# Replacements in an antibody Fv against Migration and invasion enhancer 1

The target is Migration and invasion enhancer 1 from Pancrustacea.

Target sequence: MTKVDVEYCGVCNYKRKCQELAQTVKSLCPDIDVHCHQGRRGSFEVTINDTLVHSKLQSMAFPDFQDVAQTVKDVDDGKKSPTSVSQQPITDCNLM

Starting Fv, numbered sequentially along each chain: VH: EVQLVESGGGLVKPGGSLRLSCAASGFTFRNYDMSWVRQTPEKRLEWVATILRVFGEKYFPDSVQGRFTISRDNAKNSLYLQMNSLRAEDTAVYYCARLPPEDTDEDESSWGQGTTVTVSS VL: DIVMTQTPLSLSVTPGQPASISCKSSQSLQRSSGKNQLNWYLQKPGQSPQLLIYLASNRASGVPDRFSGSGSGTDFTLKISRVEAEDVGVYYCLQDIESPLTFGGGTKVEIK

Modelled complex:
């Protein structure tokens, strides 16, 4: 079973973002749970089968949630290894 | 020898605005997340705002979201809190603070002496 | 919001005797790494808060070894092995694992 883990910044209130990602993955992969856990300030770090596919700490951006879900599906189907995902634009008011 | 010195407090009517400043010295300011914490007249401590060191991301409790903003000027070693639409419940001593680092054995924390904000009719 | 409950609300201690302060959180403060995001502060009379303990059990620089922190998850304790006159003030715990950051209500320590 494909393992999806997310380290998120709890003090940044990114738990809701992680729950949104989990719902997006579930919609494409009903049997796959995203494991969200609190971590470093500013983090939103996504791993699939222990491979880092997105780092907010490096990029400043959240990942594209649909691309994460599609990548999880392709990995779970045996079509590819975990690879880096595309990013959202940086538009959050918290950066102002 | 770390120092944080707040200024800009005062008496203001409800709905008014104030801008608080914090002058930092004795450490490499740009390397640290910075926060404002307030102490109410009842002596309760309440977190008000944090701004991160690298990307300047900022976050706030719901009680001040949309009314307060935090900013920093790394060239001037200064932290700011812009407070708008002030309410009586914002009355407090406001501290500039460097809270301890996340998930590390480093122990650096410092608070200034505080500046008093009074919101009263 | 994570509620931080401190007990007792106040404590009157004979000099040289031990003191113990409890901080309980409504949710776990333990990260997946095993570290607990719980800090202890002392506010001496007329002063701003100063850090005593970070990550539940680490003493901050310059803090005497009579101060110790312990606990995990939701239950944390600050101990002072021999209370001295300069230890008088209000002690606060702080969680910074999840927004909003929340403090305990404080424990006032006095000398008998």
């Amino acid at each position: 079973m494909t393992k999806v883990d997310v380290e998120y910044c709890g003090v940044c209130n990114y738990k809701r973002k992680c729950q949104e990602l989990a719902q997006t993955v579930k919609s494409l992969c009903p049997d796959i749970d995203v494991h969200c856990h609190q971590g470093r300030r500013g983090s939103f770090e996504v791993t699939i089968n222990d491979t880092l596919v997105h780092s907010k700490l490096q990029s400043m951006a959240f990942p594209d949630f649909q691309d994460v879900a599609q990548t999880v599906k392709d990995v779970d189907d045996g079509k590819k290894s975990p690879t880096s995902v595309s990013q959202q634009p940086i538009t959050d008011c918290n950066l102002m | 020898e770390v120092q944080l010195v707040e200024s800009g407090g005062g008496l203001v009517k409800p709905g008014g605005s104030l801008r608080l400043s914090c002058a930092a010295s004795g450490f490499t300011f740009r390397n640290y997340d910075m926060s404002w914490v307030r102490q109410t007249p009842e002596k309760r401590l309440e977190w008000v705002a944090t701004i991160l060191r690298v990307f300047g991301e900022k976050y706030f409790p719901d009680s001040v979201q949309g009314r307060f903003t935090i900013s920093r000027d790394n060239a001037k070693n200064s932290l700011y809190l812009q407070m708008n639409s002030l309410r009586a419940e914002d009355t407090a001593v406001y501290y500039c603070a460097r809270l301890p680092p996340e998930d590390t054995d480093e122990d650096e924390s410092s608070w200034g002496q505080g500046t008093t904000v009074t919101v009263s009719s | 919001d994570i509620v931080m409950t401190q007990t007792p609300l106040s404590l009157s201690v004979t000099p040289g005797q031990p003191a113990s302060i409890s901080c309980k959180s409504s949710q776990s403060l333990q990260r997946s790494s095993g570290k607990n995001q719980l800090n202890w502060y002392l506010q001496k009379p007329g002063q701003s808060p100063q850090l005593l303990i970070y990550l539940a059990s680490n003493r901050a620089s310059g803090v005497p070894d009579r101060f110790s922190g312990s606990g995990s998850g939701t239950d944390f304790t600050l101990k002072i092995s021999r209370v001295e006159a300069e230890d008088v003030g209000v002690y606060y715990c702080l969680q910074d694992i999840e927004s909003p950051l929340t403090f305990g209500g404080g424990t006032k320590v006095e000398i008998k």

Nothing here is assayed; all structures and effects on binding are model predictions.

## Round 1: light S99G

Light Ser99, in CDR-L3, hydrogen-bonds to the backbone of target Gly10 and Val11 and rests against Val11 and Asn13. As a result of S99G, predicted affinity increases, and the variant becomes the parent, the best design so far.

Light Gly99 keeps only the main-chain bond to target Gly10. Fewer contacts do not explain a gain, but glycine may let the loop meet the target with less strain.

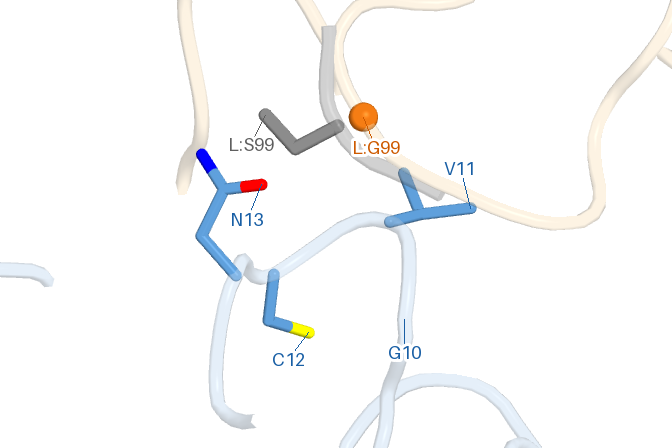
Light S99G beside target Gly10, Val11 and Asn13, with the old side chain gray, the new one orange and target residues blue. The close-ups each come from a single predicted structure, whose polar contacts are dashed; the text goes by what most predictions agree on, which may be fewer bonds.

## Round 2: heavy F55S/light G99L

Heavy Phe55, in CDR-H2, lies against target Ser59 and Met60, while light Gly99 bonds to target Gly10. With these replacements, the Fv is predicted to bind far more loosely, and the parent stays.

No reliable pose emerges. Loss of the aromatic contact, crowding at light 99, or both could be responsible.

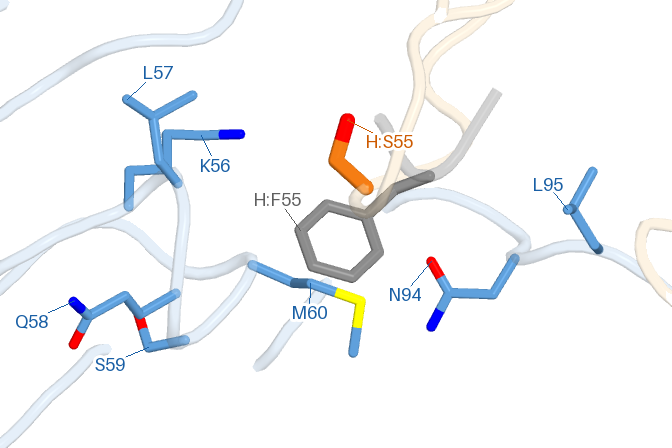
Heavy F55S with target Leu57, Ser59 and Met60.

## Round 3: heavy L52M/G56N/Y59S/light R31E

In CDR-H2, heavy Leu52 contacts target Arg41, heavy Gly56 grazes the target's C-terminal tail, and heavy Tyr59 meets target Cys12 and hydrogen-bonds to Tyr14. Light Arg31, in CDR-L1, touches target Gly39. The complex bearing these replacements is predicted to be looser than that of the parent, which is kept.

The pose shifts: heavy Met52 meets target Cys12, heavy Ser59 bonds to the target Val11 backbone, and heavy Asn56 and light Glu31 make only marginal contact. New bonds from light Ser32 to target Gln38 apparently fail to offset the lost packing.

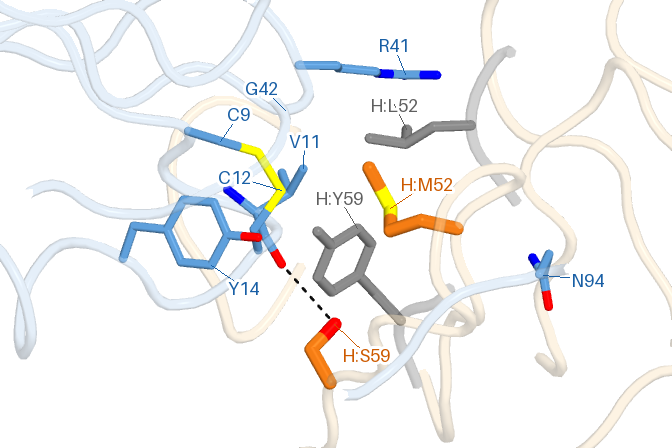
Heavy Y59S/L52M with target Val11, Cys12, Tyr14 and Arg41.

## Round 4: heavy Y59V/P100L/P101V/light S32R

Heavy Tyr59 contacts target Cys12 and Tyr14. In CDR-H3, the heavy Pro100 backbone bonds to target Arg41, which heavy Pro101 only brushes. Light Ser32, in CDR-L1, scarcely reaches target His37. Given these replacements, the variant is expected to surpass the parent in binding, and all four are carried forward.

Light Arg32 forms a salt bridge with target Asp5 and both hydrogen-bonds to and lies against His37. Heavy Val59 retains target Cys12, heavy Leu100 rests on target Arg41, and heavy Val101 remains peripheral. Light Glu98 newly engages target Tyr8, although heavy Glu102 loses some contacts. A long cation reaching an acidic strand residue plausibly helps, but no replacement is tested alone.

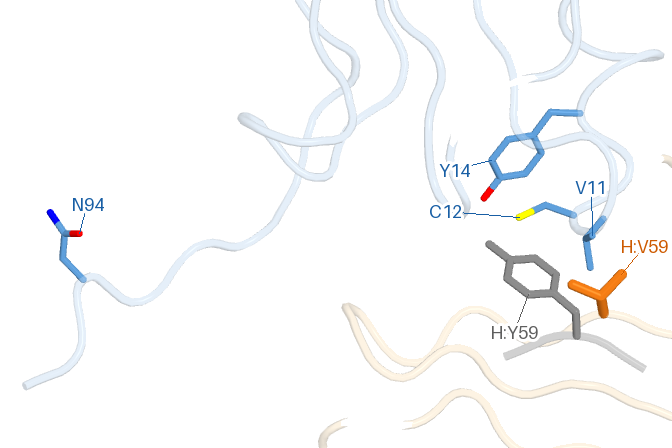
Heavy Y59V with target Val11, Cys12 and Tyr14.

## Round 5: light G99R

Light Gly99 holds target Gly10 through its backbone alone. In the model, G99R renders the Fv far less potent at binding, and it is discarded.

Light Arg99 keeps that bond and adds packing against target Val11 and Asn13. Contacts elsewhere rearrange, with light Arg32 trading its bond to target His37 for a backbone bond to Gln38. As glycine also outperforms serine, a side chain here probably disturbs how the Fv seats.

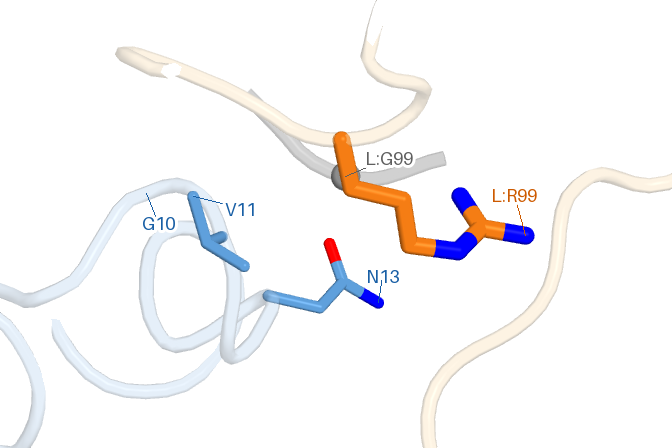
Light G99R with target Gly10, Val11 and Asn13.

## Round 6: heavy L52R/E102T

Heavy Leu52 and CDR-H3 Glu102 both lie against target Arg41, the glutamate forming a salt bridge. As a result of L52R/E102T, predicted affinity falls sharply, so the parent stands.

The variant cannot be placed with confidence. Adding a positive charge near target Arg41 while removing a negative one may cause repulsion.

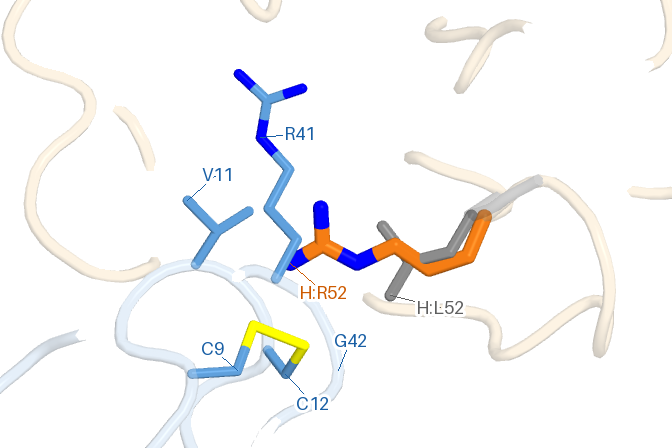
Heavy L52R, laid onto the parent's pose, with target Cys12, Arg41 and Gly42.

## Round 7: heavy V59Y/light R31L/R32S/I97L

Heavy Val59 touches target Cys12. Light Arg31 bonds to the target Gly39 backbone, light Arg32 holds target Asp5 and His37, and light Ile97, in CDR-L3, contacts target Gln38. With these replacements, modelled binding is much looser, and none is kept.

Both new leucines meet target Gln38, and heavy Tyr59 regains its bond to target Tyr14. However, light Ser32 cannot supply the salt bridge, and light Glu98 releases target Tyr8. These losses likely outweigh the recovered bond.

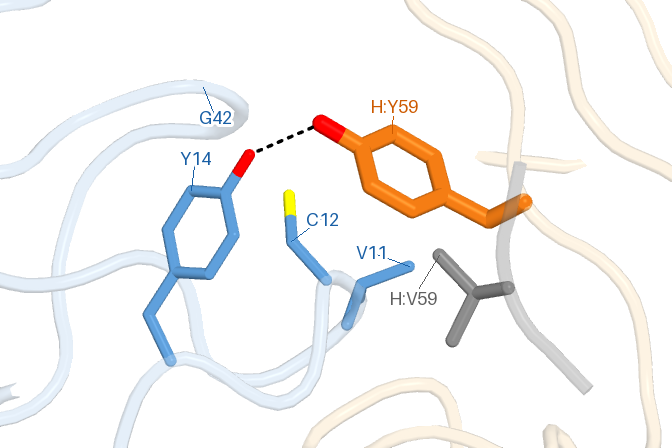
Heavy V59Y with target Cys12, Tyr14 and Gly42.

## Round 8: heavy D33W/E57V/L100Q/light E98H

Target Arg41 pairs with heavy Asp33, in CDR-H1, and rests against heavy Leu100. Heavy Glu57, in CDR-H2, engages target Tyr14 and Lys56, and light Glu98 bonds to target Tyr8 and Gln38. Given these replacements, the variant is expected to fall far short of the parent in binding and is dropped.

Its pose is uncertain. Removing three carboxylates that have polar partners is a plausible cause, as is the bulk of tryptophan beside target Arg41.

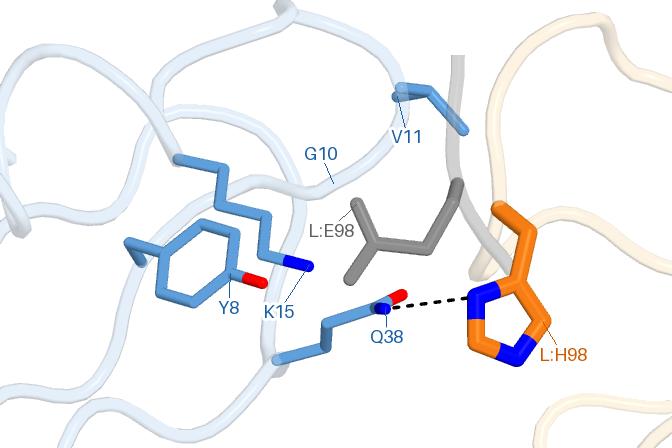
Light E98H with target Tyr8, Lys15 and Gln38.

## Round 9: heavy E102Y

Heavy Glu102 forms a salt bridge with target Arg41. E102Y is predicted to leave the Fv about equally potent at binding, and the parent is retained.

Heavy Tyr102 lies along target Gly39 and Arg40 and bonds to the Gly39 backbone, which light Arg31 releases. The new contacts seem to balance those lost.

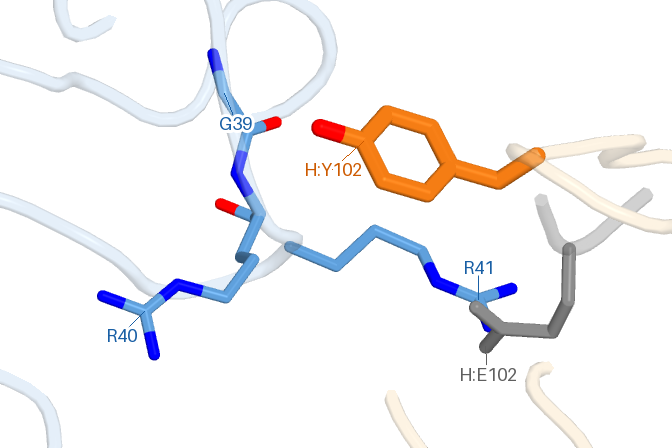
Heavy E102Y with target Gly39, Arg40 and Arg41.

## Round 10: heavy F55W/E57M/E102W/light G99W

Heavy Phe55 contacts target Met60, heavy Glu57 target Tyr14 and Lys56, heavy Glu102 target Arg41, and light Gly99 target Gly10. The complex bearing these replacements is computed to be far looser, leaving the parent unchanged.

No dependable pose is found. Three tryptophans may overcrowd the interface, particularly at light 99, where arginine alone is poorly tolerated.

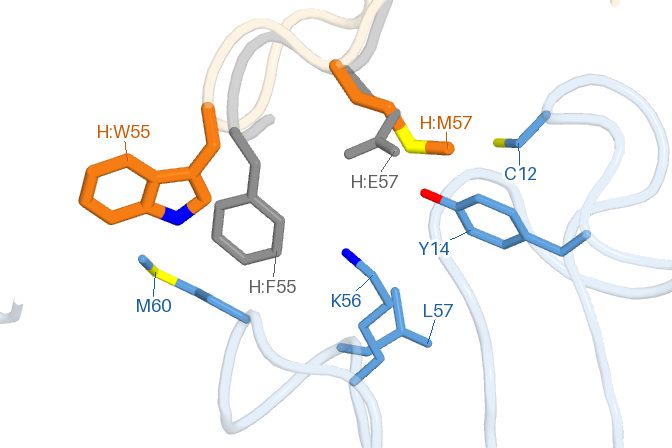
Heavy F55W/E57M, laid onto the parent's pose, with target Tyr14, Lys56 and Met60.

## Round 11: heavy E57I/light R31L

Heavy Glu57 hydrogen-bonds to target Tyr14 and forms a salt bridge with Lys56, while light Arg31 bonds to target Gly39. Given these replacements, the variant is expected to bind better than the parent and takes its place.

Heavy Ile57 only skims the target, and light Leu31 settles against target Gln38. Nearby heavy Phe55 gains packing with target Cys93 and a main-chain bond to Asn94, which may more than repay the lost polar contacts. The two replacements' contributions cannot be separated.

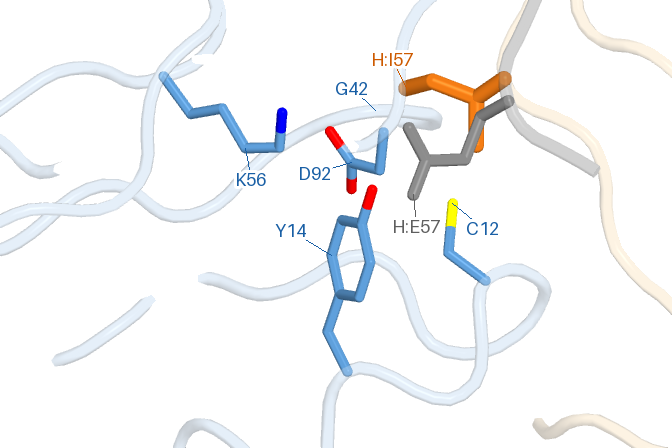
Heavy E57I with target Cys12, Tyr14, Lys56 and Asp92.

## Round 12: heavy N31D

Heavy Asn31, in CDR-H1, has no persistent target contact. After N31D, predicted affinity holds, and the parent stays. The aspartate also lacks a partner, so its charge is probably too remote to matter.

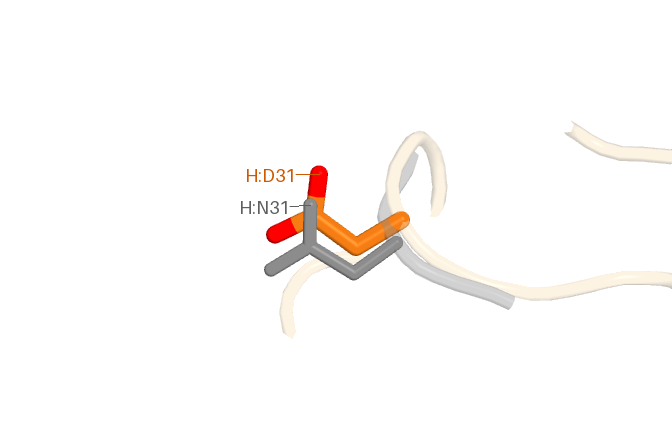
Heavy N31D, with no target residue close enough to draw.

## Round 13: heavy S109Y

Heavy Ser109, in CDR-H3, makes no lasting contact with the target. With S109Y, the Fv is predicted to bind much like the parent, which is kept. Even the larger ring finds no stable partner, which likely explains the result.

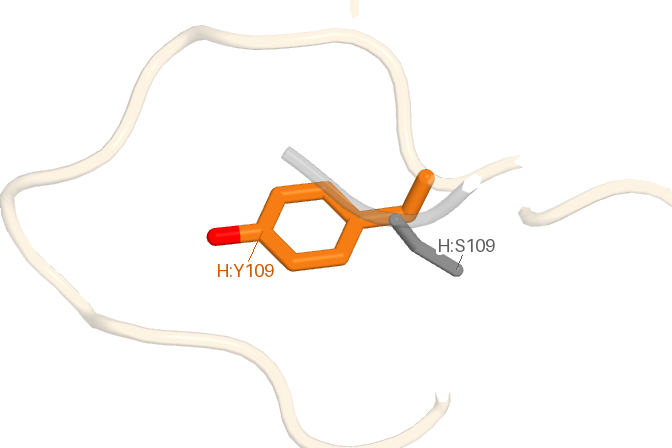
Heavy S109Y, with no target residue near enough to show.

## Round 14: heavy L100P/light R32S

Heavy Leu100 rests on target Arg41, and light Arg32 holds target Asp5 and His37. The complex bearing both reversions is predicted to be far looser, and neither is adopted.

Heavy Pro100 recovers its backbone bond to target Arg41, but light Ser32 hardly reaches the target, and light Glu98 again loses target Tyr8. The parallel with round 7 suggests that light Arg32 matters, although heavy Leu100 may too.

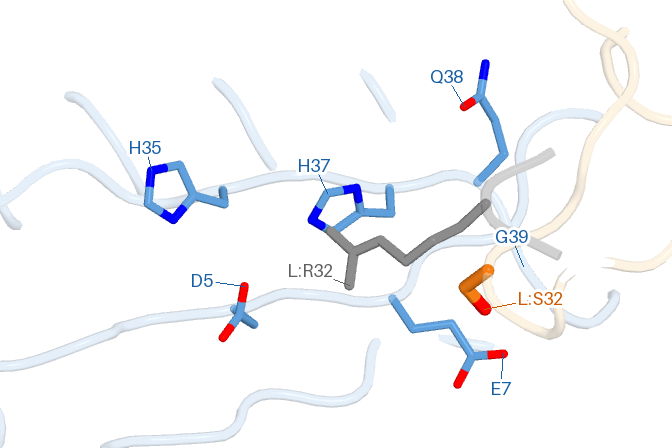
Light R32S with target Asp5, His37 and Gln38.

## Round 15: heavy V59Y/L100G

Heavy Val59 and Leu100 contact target Cys12 and Arg41, respectively. In the model, V59Y/L100G renders the Fv much less potent at binding, so the parent remains.

Heavy Tyr59 covers target Val11 and Cys12, while heavy Gly100 nearly loses target Arg41. Light Asp96 gains a salt bridge to that arginine, but light Glu98 no longer lies against target Tyr8. Since light Arg32 is still present, heavy Val59, Leu100 or both appear to matter in their own right.

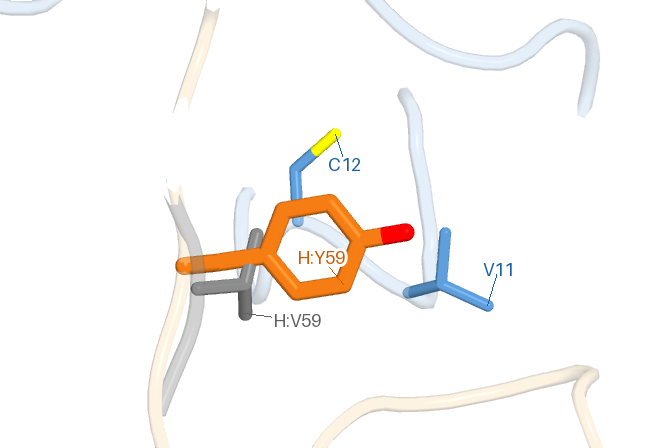
Heavy V59Y with target Val11 and Cys12.

## Round 16: heavy E108D

Heavy Glu108, in CDR-H3, has no regular partner on the target. After E108D, predicted affinity is about the same, and the parent is retained. The shorter side chain keeps the charge and likewise makes no steady contact.

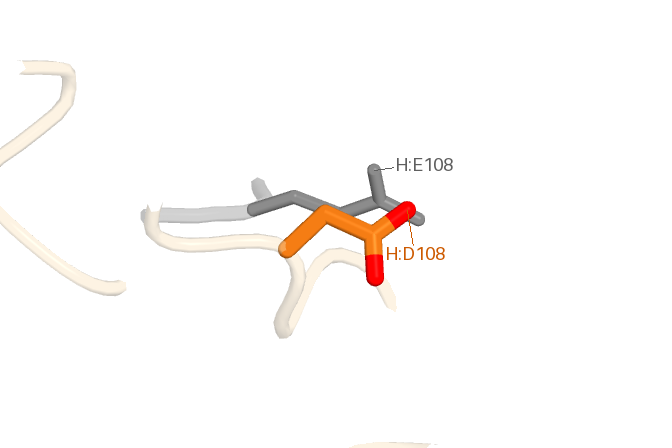
Heavy E108D, with no target residue within drawing range.

## Heavy E57I/Y59V/P100L/P101V/light R31L/S32R/S99G

The best design is the round 11 variant, which also carries the replacements of rounds 1 and 4. It is predicted to bind far better than the starting Fv, with a confidently modelled interface.

Final sequence: VH: EVQLVESGGGLVKPGGSLRLSCAASGFTFRNYDMSWVRQTPEKRLEWVATILRVFGIKVFPDSVQGRFTISRDNAKNSLYLQMNSLRAEDTAVYYCARLLVEDTDEDESSWGQGTTVTVSS VL: DIVMTQTPLSLSVTPGQPASISCKSSQSLQLRSGKNQLNWYLQKPGQSPQLLIYLASNRASGVPDRFSGSGSGTDFTLKISRVEAEDVGVYYCLQDIEGPLTFGGGTKVEIK

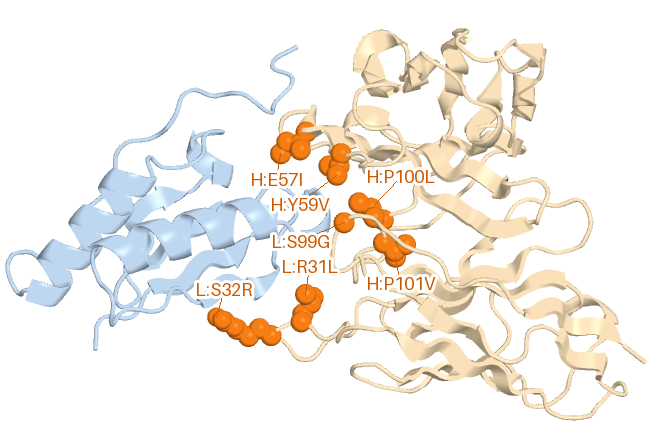
The final complex, with the target pale blue, the Fv pale orange and side chains that differ from the start as orange spheres.

## What the target wants from a binder

The predictions favor surrounding target Arg41 with acidic and aliphatic side chains: heavy Asp33 and Glu102 for its charge, and heavy Leu52 and Leu100 for packing. Tyrosine serves about equally at heavy 102.

Along the target's strands, they favor a long cation at light 32 for target Asp5 and His37, glutamate at light 98 for target Tyr8 and Gln38, and aliphatic residues at light 31 and 97 beside target Gln38. The target's Gly10 to Cys12 segment suits glycine at light 99, flanked by light Leu101 and a compact heavy Val59. Heavy Phe55 supplies an aromatic surface for target Leu57, Met60 and Cys93, whereas the salt bridge from heavy 57 appears dispensable.

The predictions disfavor bulk at light 99, the clearest single-position result. They also disfavor combinations that strip acids from around target Arg41, shorten light Arg32, or replace heavy Phe55 or Leu100. The replacements tried at heavy 31, 108 and 109, which lack steady target contact, offer no predicted gain.